Tuning a nanobody against a Streptomyces helix-turn-helix transcriptional regulator

Target sequence: MIRSGGRGALSAPQAYALGHRLREVREEQGLTRGQAADAAALFPTWISQIEGGEIHDLETVRAYARALGARVTGPRVMGARTARVRRP

Starting nanobody: QVQLVESGGGLVQPRGSLRLSCAASGFTTGFYIMSWYRQAPGKEREMVSTIIISSGLANYSDSVKGRFTISRDNAKNTVYLHMNSLKPEDTAVYYCNARRLLLNPWGQGTQVTVSS

In silico complex, binder last:
Amino acid sequence: MIRSGGRGALSAPQAYALGHRLREVREEQGLTRGQAADAAALFPTWISQIEGGEIHDLETVRAYARALGARVTGPRVMGARTARVRRP
Amino acid sequence: QVQLVESGGGLVQPRGSLRLSCAASGFTTGFYIMSWYRQAPGKEREMVSTIIISSGLANYSDSVKGRFTISRDNAKNTVYLHMNSLKPEDTAVYYCNARRLLLNPWGQGTQVTVSS
């Protein structure tokens, strides 16, 4: 059973909107997908899939958002900071 | 203090199998992402596999896809890398990495050697 507050599957429109916003957050930080992948400990193909709205698992999208210093609250991405994304 | 401790490395014959473990300690909440990397002498460190701790969704580099499986035991705060059909090219120090908010700890590494 999916809990209120962010576990479960995203609808296609939700996944698309969140992915697009996360791409903007990454680009605002000046990161390529490869750089974001390294920072997040995710494969670049997963970054591309999340940003393109292909990943409907909310927890996976949240994991990427957290690596960028952002929060997913329902269909929205909140709070991103460049100081929270660091290269190894 | 958060610590990651890898274990399970060793010397193995080609086409053999090993299971690596990465145990996390020193905190009250789990990591969101845990990953395995490896580094062979004279080469750059490369990501081998990654798992989303809450969902179990996993991914692999092309070089290990079909041979390695990452898994988790959330009750033990432990992630495993099941390595099958090992090749000499898999020889490397294997490192565990984890992510939680600002935390990005690494383990000390465990040596895997596949004899030729």

The target site combines helical residues, including Asp38 to Ala40, Trp46, Glu59, Thr60, Ala63 and Arg66, with loop residues Ala41, Leu42, Phe43 and Asp57. Both chains are numbered sequentially, without antibody numbering conventions. All structures and effects on binding here come from computation, not experiment. Each trial swaps binder residues in the working design, the best so far, and is compared with it.

Q: Binder Asn59, in CDR2, lies against target Phe43 and Trp46. What does N59I do?

A: The variant scores below the working design. The model cannot place it reliably, so this aromatic patch may not welcome a branched hydrocarbon.

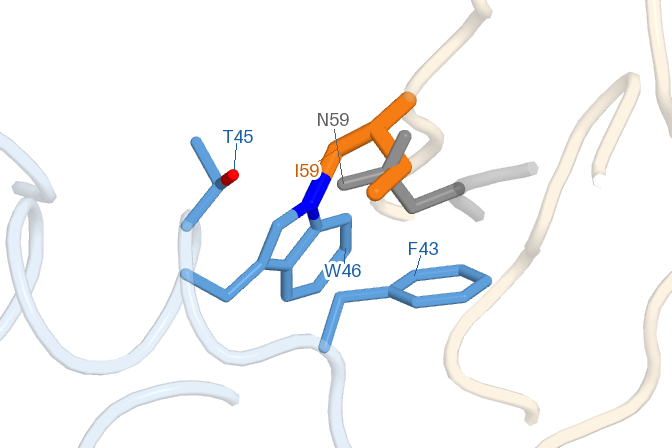
N59I near target Phe43, Thr45 and Trp46, with the old side chain gray, the new orange and target residues blue. Here and below, any dashes link polar atoms that lie close in one sampled model; the text goes by what most predictions agree on, which may be fewer bonds.

Q: Binder Tyr32, in CDR1, rests on target Arg66. How does Y32K fare?

A: It scores lower, and its binding position is uncertain. Lysine probably brings an unwelcome positive charge toward the arginine.

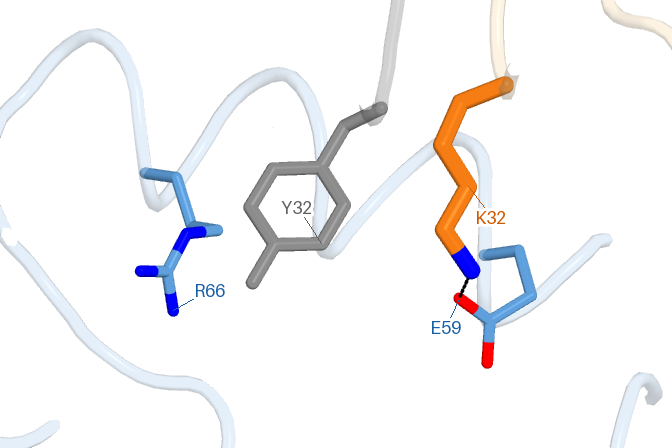
Y32K near target Glu59 and Arg66.

Q: Binder Thr50, in CDR2, hydrogen-bonds to the backbone of target Ala41 and contacts Phe43 and Trp46. What follows from T50V?

A: It scores about level and is not kept. Valine, similar in shape, retains the aromatic contacts but loses the hydrogen bond. Binder Ile33 also leaves target Leu42, while binder Ser55 gains a hydrogen bond to target Asp57, so the changes may offset one another.

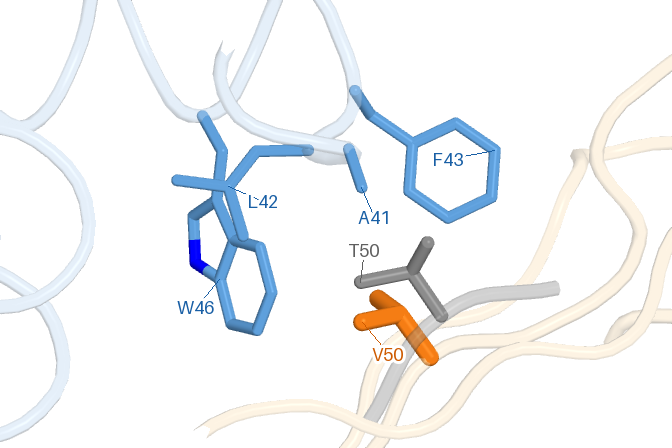
T50V near target Ala41, Leu42, Phe43 and Trp46.

Q: What happens when N59Y replaces the asparagine beside target Phe43 and Trp46?

A: This scores below the working design, with no dependable pose. Pairing aromatic rings is often favorable, but tyrosine may be too bulky here.

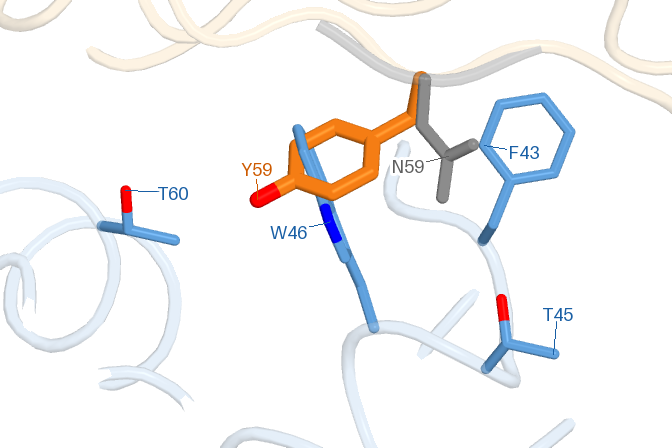
N59Y laid onto the earlier design's pose, near target Phe43, Thr45, Trp46 and Thr60.

Q: Binder Ile52, in CDR2, sits against target Trp46 and Thr60. What does I52V do?

A: The score hardly moves, and isoleucine stays. Valine keeps both contacts and adds target Glu59, and the Ser55 bond to target Asp57 appears again. Either branched hydrophobic residue seems adequate.

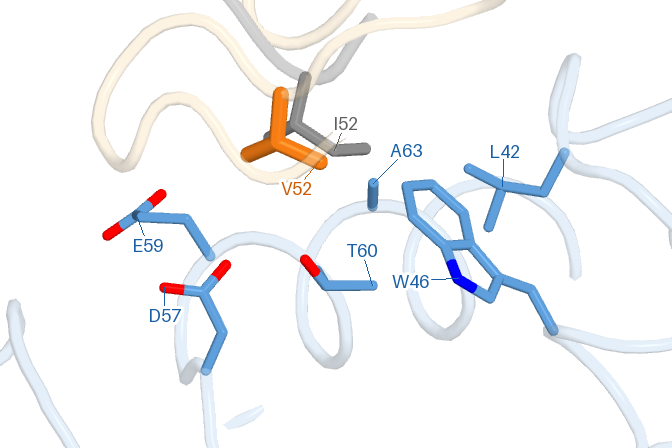
I52V near target Leu42, Trp46, Asp57, Glu59, Thr60 and Ala63.

Q: Binder Arg100, in CDR3, has no lasting contact with the target. How does R100D fare?

A: It scores far above the working design and is carried forward. Asp100 makes no lasting contact either. Binder Ser55 bonds to target Asp57, but that also happened in two neutral trials. The target is rich in arginine, so reversing a positive charge may improve longer-range electrostatics.

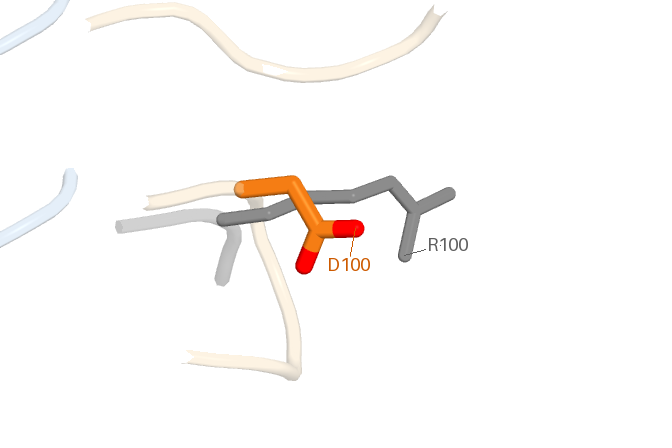
R100D, with no target residue close enough to be drawn.

Q: Binder Ser54, in CDR2, only grazes target Glu59. What comes of S54G?

A: The variant scores higher and joins R100D in the working design. Glycine grazes Glu59 too, so contacts do not explain the gain. Its backbone freedom may help the loop settle.

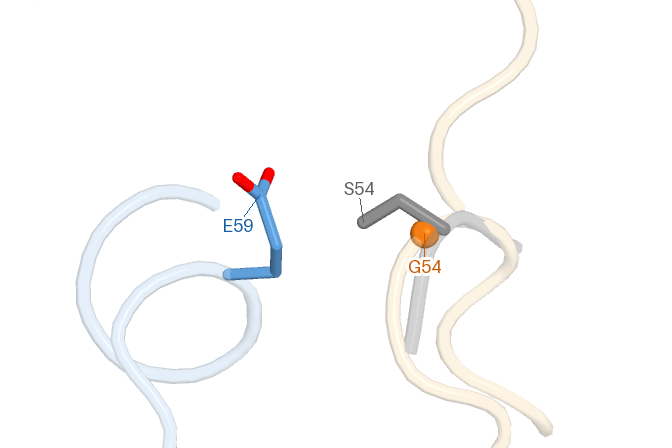
S54G near target Glu59.

Q: Binder Leu57, in CDR2, leans on target Trp46, Asp57 and Thr60. What does L57A do?

A: It scores far below the working design. Alanine scarcely reaches those three residues, suggesting that the lost packing matters, at least in this sequence context.

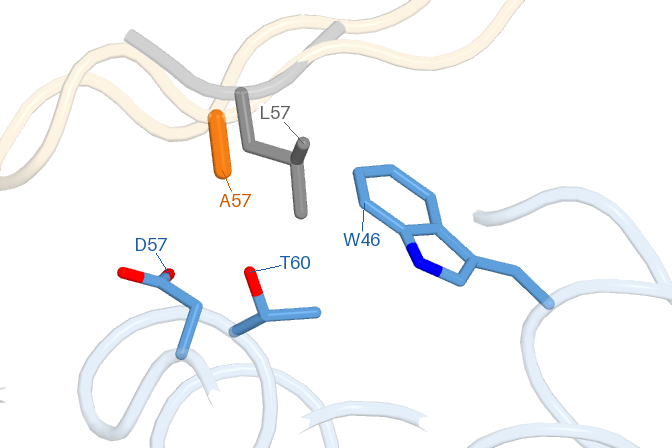
L57A near target Trp46, Asp57 and Thr60.

Q: Binder Leu102, in CDR3, makes no regular target contact. What follows from L102D?

A: It scores about the same, and leucine stays. The aspartate finds no partner, and extra negative charge is evidently not enough wherever it is placed.

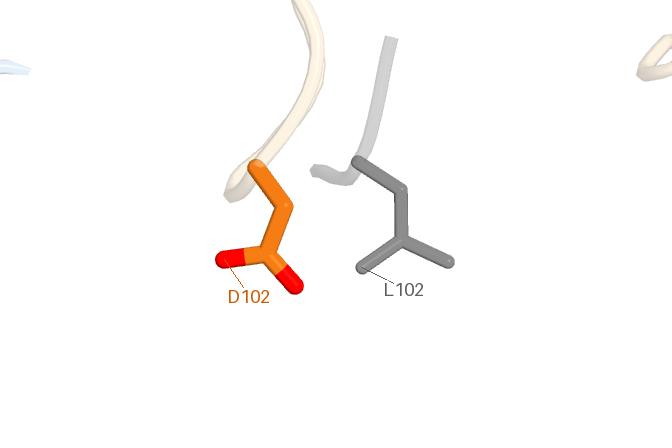
L102D, with no target residue close enough to be drawn.

Q: In CDR1, binder Thr29 has no stable target contact, while Tyr32 now rests on target Ala63 and Arg66. How do T29D and Y32D fare together?

A: The pair scores below the working design. Asp29 remains unengaged. Asp32 touches Arg66 and forms a salt bridge with it, but loses Ala63. The bridge may not replace the ring's broad surface, although this trial cannot separate the swaps.

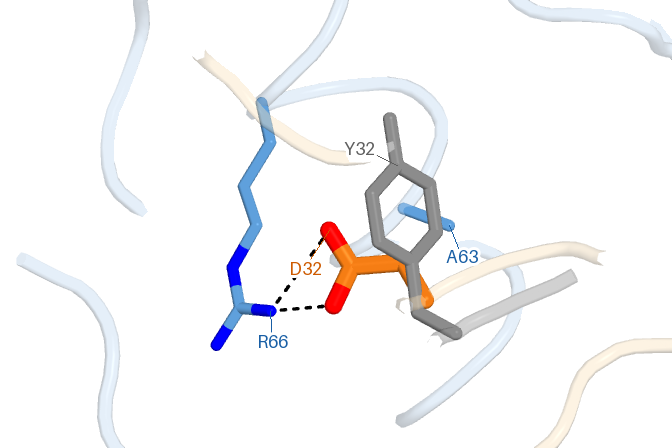
Y32D near target Ala63 and Arg66.

Q: Binder Tyr32 contacts target Ala63 and Arg66, and binder Leu57 contacts target Trp46, Asp57 and Thr60. What do Y32Q and L57V do together?

A: They score far lower, and no trustworthy arrangement of the complex emerges. Both reduce nonpolar surface, but neither can be blamed individually.

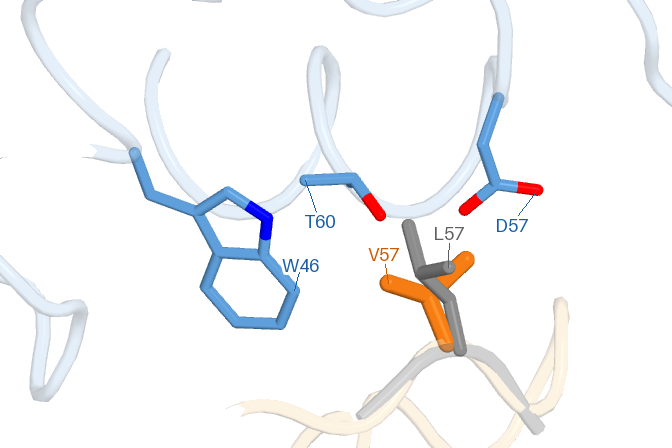
L57V laid onto the earlier design's pose, near target Trp46, Asp57 and Thr60.

Q: Binder Arg99, in CDR3, hydrogen-bonds to the backbone of target Ala39 and lies along Ala40 and Ala41. What comes of R99K?

A: It scores far below the working design. Lysine preserves those contacts, and binder Thr50 picks up target Phe43, so the contacts leave the drop unexplained. Arginine's flat tip, with its several hydrogen-bond donors, may suit the backbone oxygens at this helix end better.

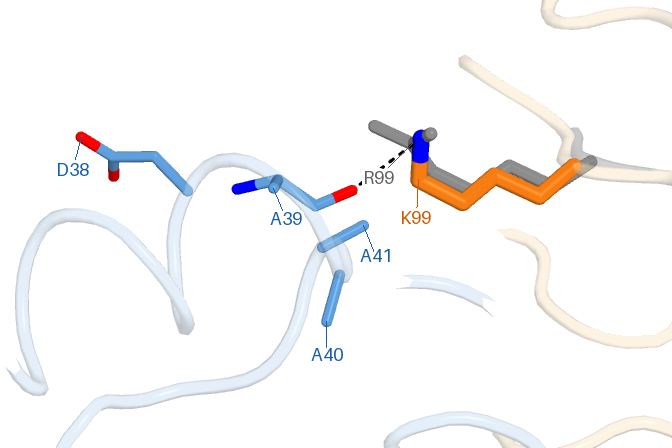
R99K near target Asp38, Ala39, Ala40 and Ala41.

Q: Binder Asn59 meets target Phe43 and Trp46, and binder Leu101, in CDR3, touches target Arg66. What follows from N59F with L101D?

A: Together they score far lower. Phe59 keeps both aromatic contacts and adds target Thr60, and Asp101 forms a salt bridge with Arg66, but binder Arg99 loses target Ala41. The new contacts may come at the expense of overall fit, with each swap's share unknown.

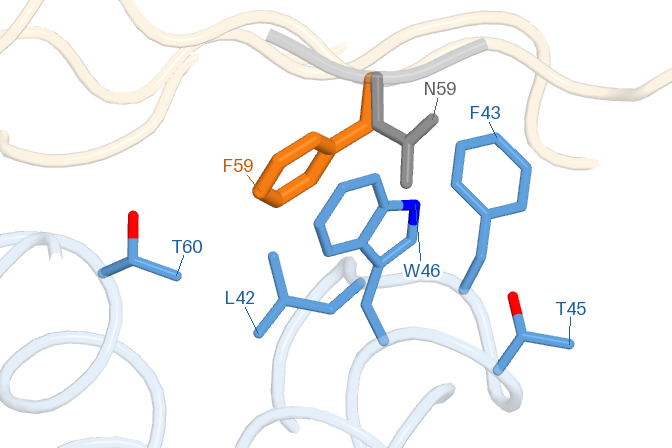
N59F near target Leu42, Phe43, Thr45, Trp46 and Thr60.

Q: Binder Thr29 has no consistent target partner, and binder Leu57 lies against target Trp46, Asp57 and Thr60. How do T29D and L57A fare together?

A: This pair scores above the working design, and both swaps are kept. Asp29 has no regular contact, and Ala57 only brushes leucine's former partners. Since L57A alone scores far lower on the same background, T29D makes the difference when alanine is present. The contacts do not show why, though attraction to the positively charged target is one possibility.

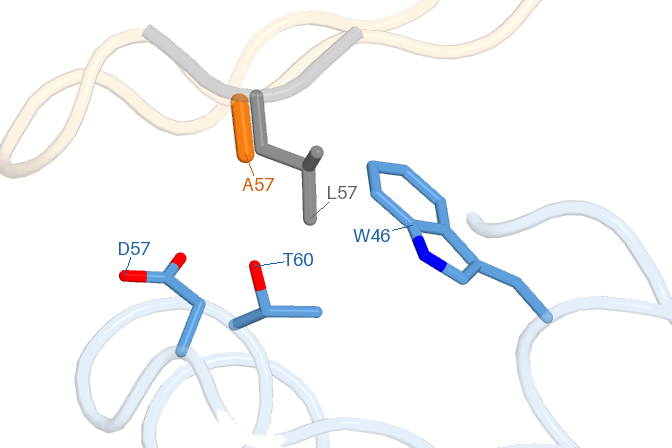
L57A near target Trp46, Asp57 and Thr60.

Q: Binder Ile33, in CDR1, nestles against target Leu42 and Ala63. What does I33N do?

A: The variant scores far below the working design. Asparagine trades those contacts for hydrogen bonds to the backbone of target Ala40 and Ala41, while binder Thr50 gains target Phe43. The polar bonds probably cannot repay the lost hydrophobic packing.

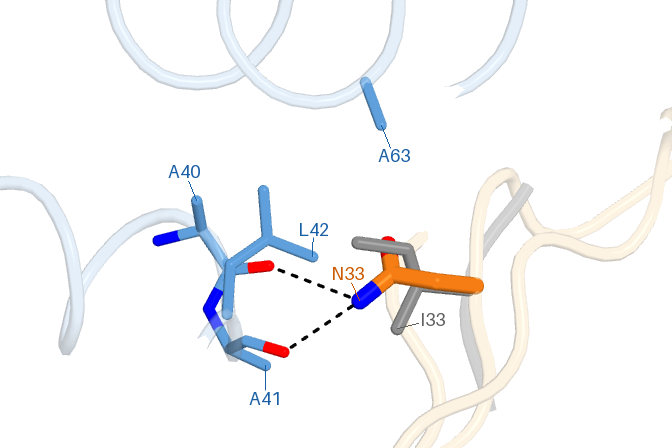
I33N near target Ala40, Ala41, Leu42 and Ala63.

Q: Binder Asn59 touches target Phe43 and Trp46, while binder Arg99 now bonds to the backbone of target Asp38 and Ala39 and contacts Ala40 and Ala41. What comes of N59T with R99T?

A: The pair scores far lower and cannot be positioned with confidence. Threonine probably lacks arginine's reach, but either swap could contribute.

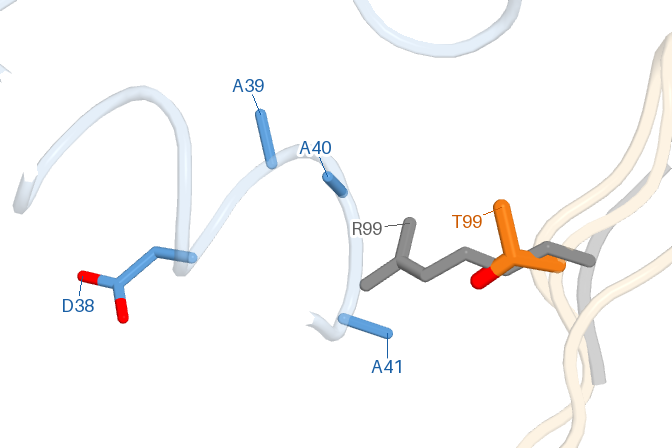
R99T laid onto the earlier design's pose, near target Asp38, Ala39, Ala40 and Ala41.

The best design overall carries T29D, S54G, L57A and R100D. It scores far above the start, with a confidently predicted interface.

Final nanobody: QVQLVESGGGLVQPRGSLRLSCAASGFTDGFYIMSWYRQAPGKEREMVSTIIIGSGAANYSDSVKGRFTISRDNAKNTVYLHMNSLKPEDTAVYYCNARDLLLNPWGQGTQVTVSS

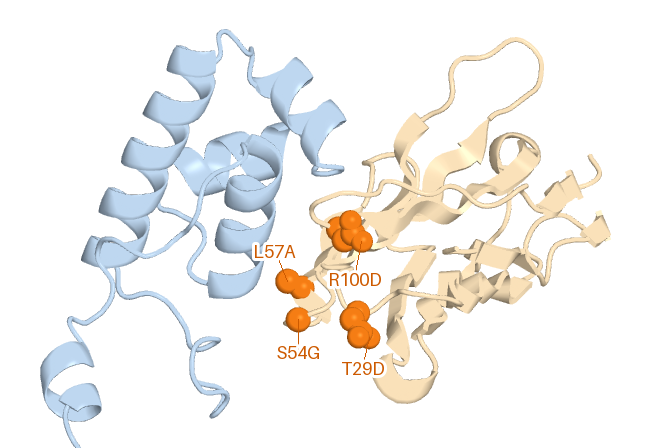
The final complex, with the target pale blue, the binder pale orange and side chains that differ from the start as orange spheres.

Against this target, the predictions favor arginine at binder position 99 for the backbone of target Asp38 and Ala39, and hydrophobic Ile33 against target Leu42 and Ala63. They favor Tyr32 against target Arg66 and compact, polar Asn59 beside target Phe43 and Trp46. Binder positions 50 and 52 carry further packing on Trp46, and each tolerates valine. Binder framework residues Met47 and Ser61 also contact target Phe43, but are untested.

Around that core, the predictions favor Asp100 and Gly54 in the binder, and Ala57 only in company with Asp29. They weigh against lysine at 32 or 99, isoleucine or tyrosine at 59, and giving up nonpolar packing merely to gain a hydrogen bond or salt bridge.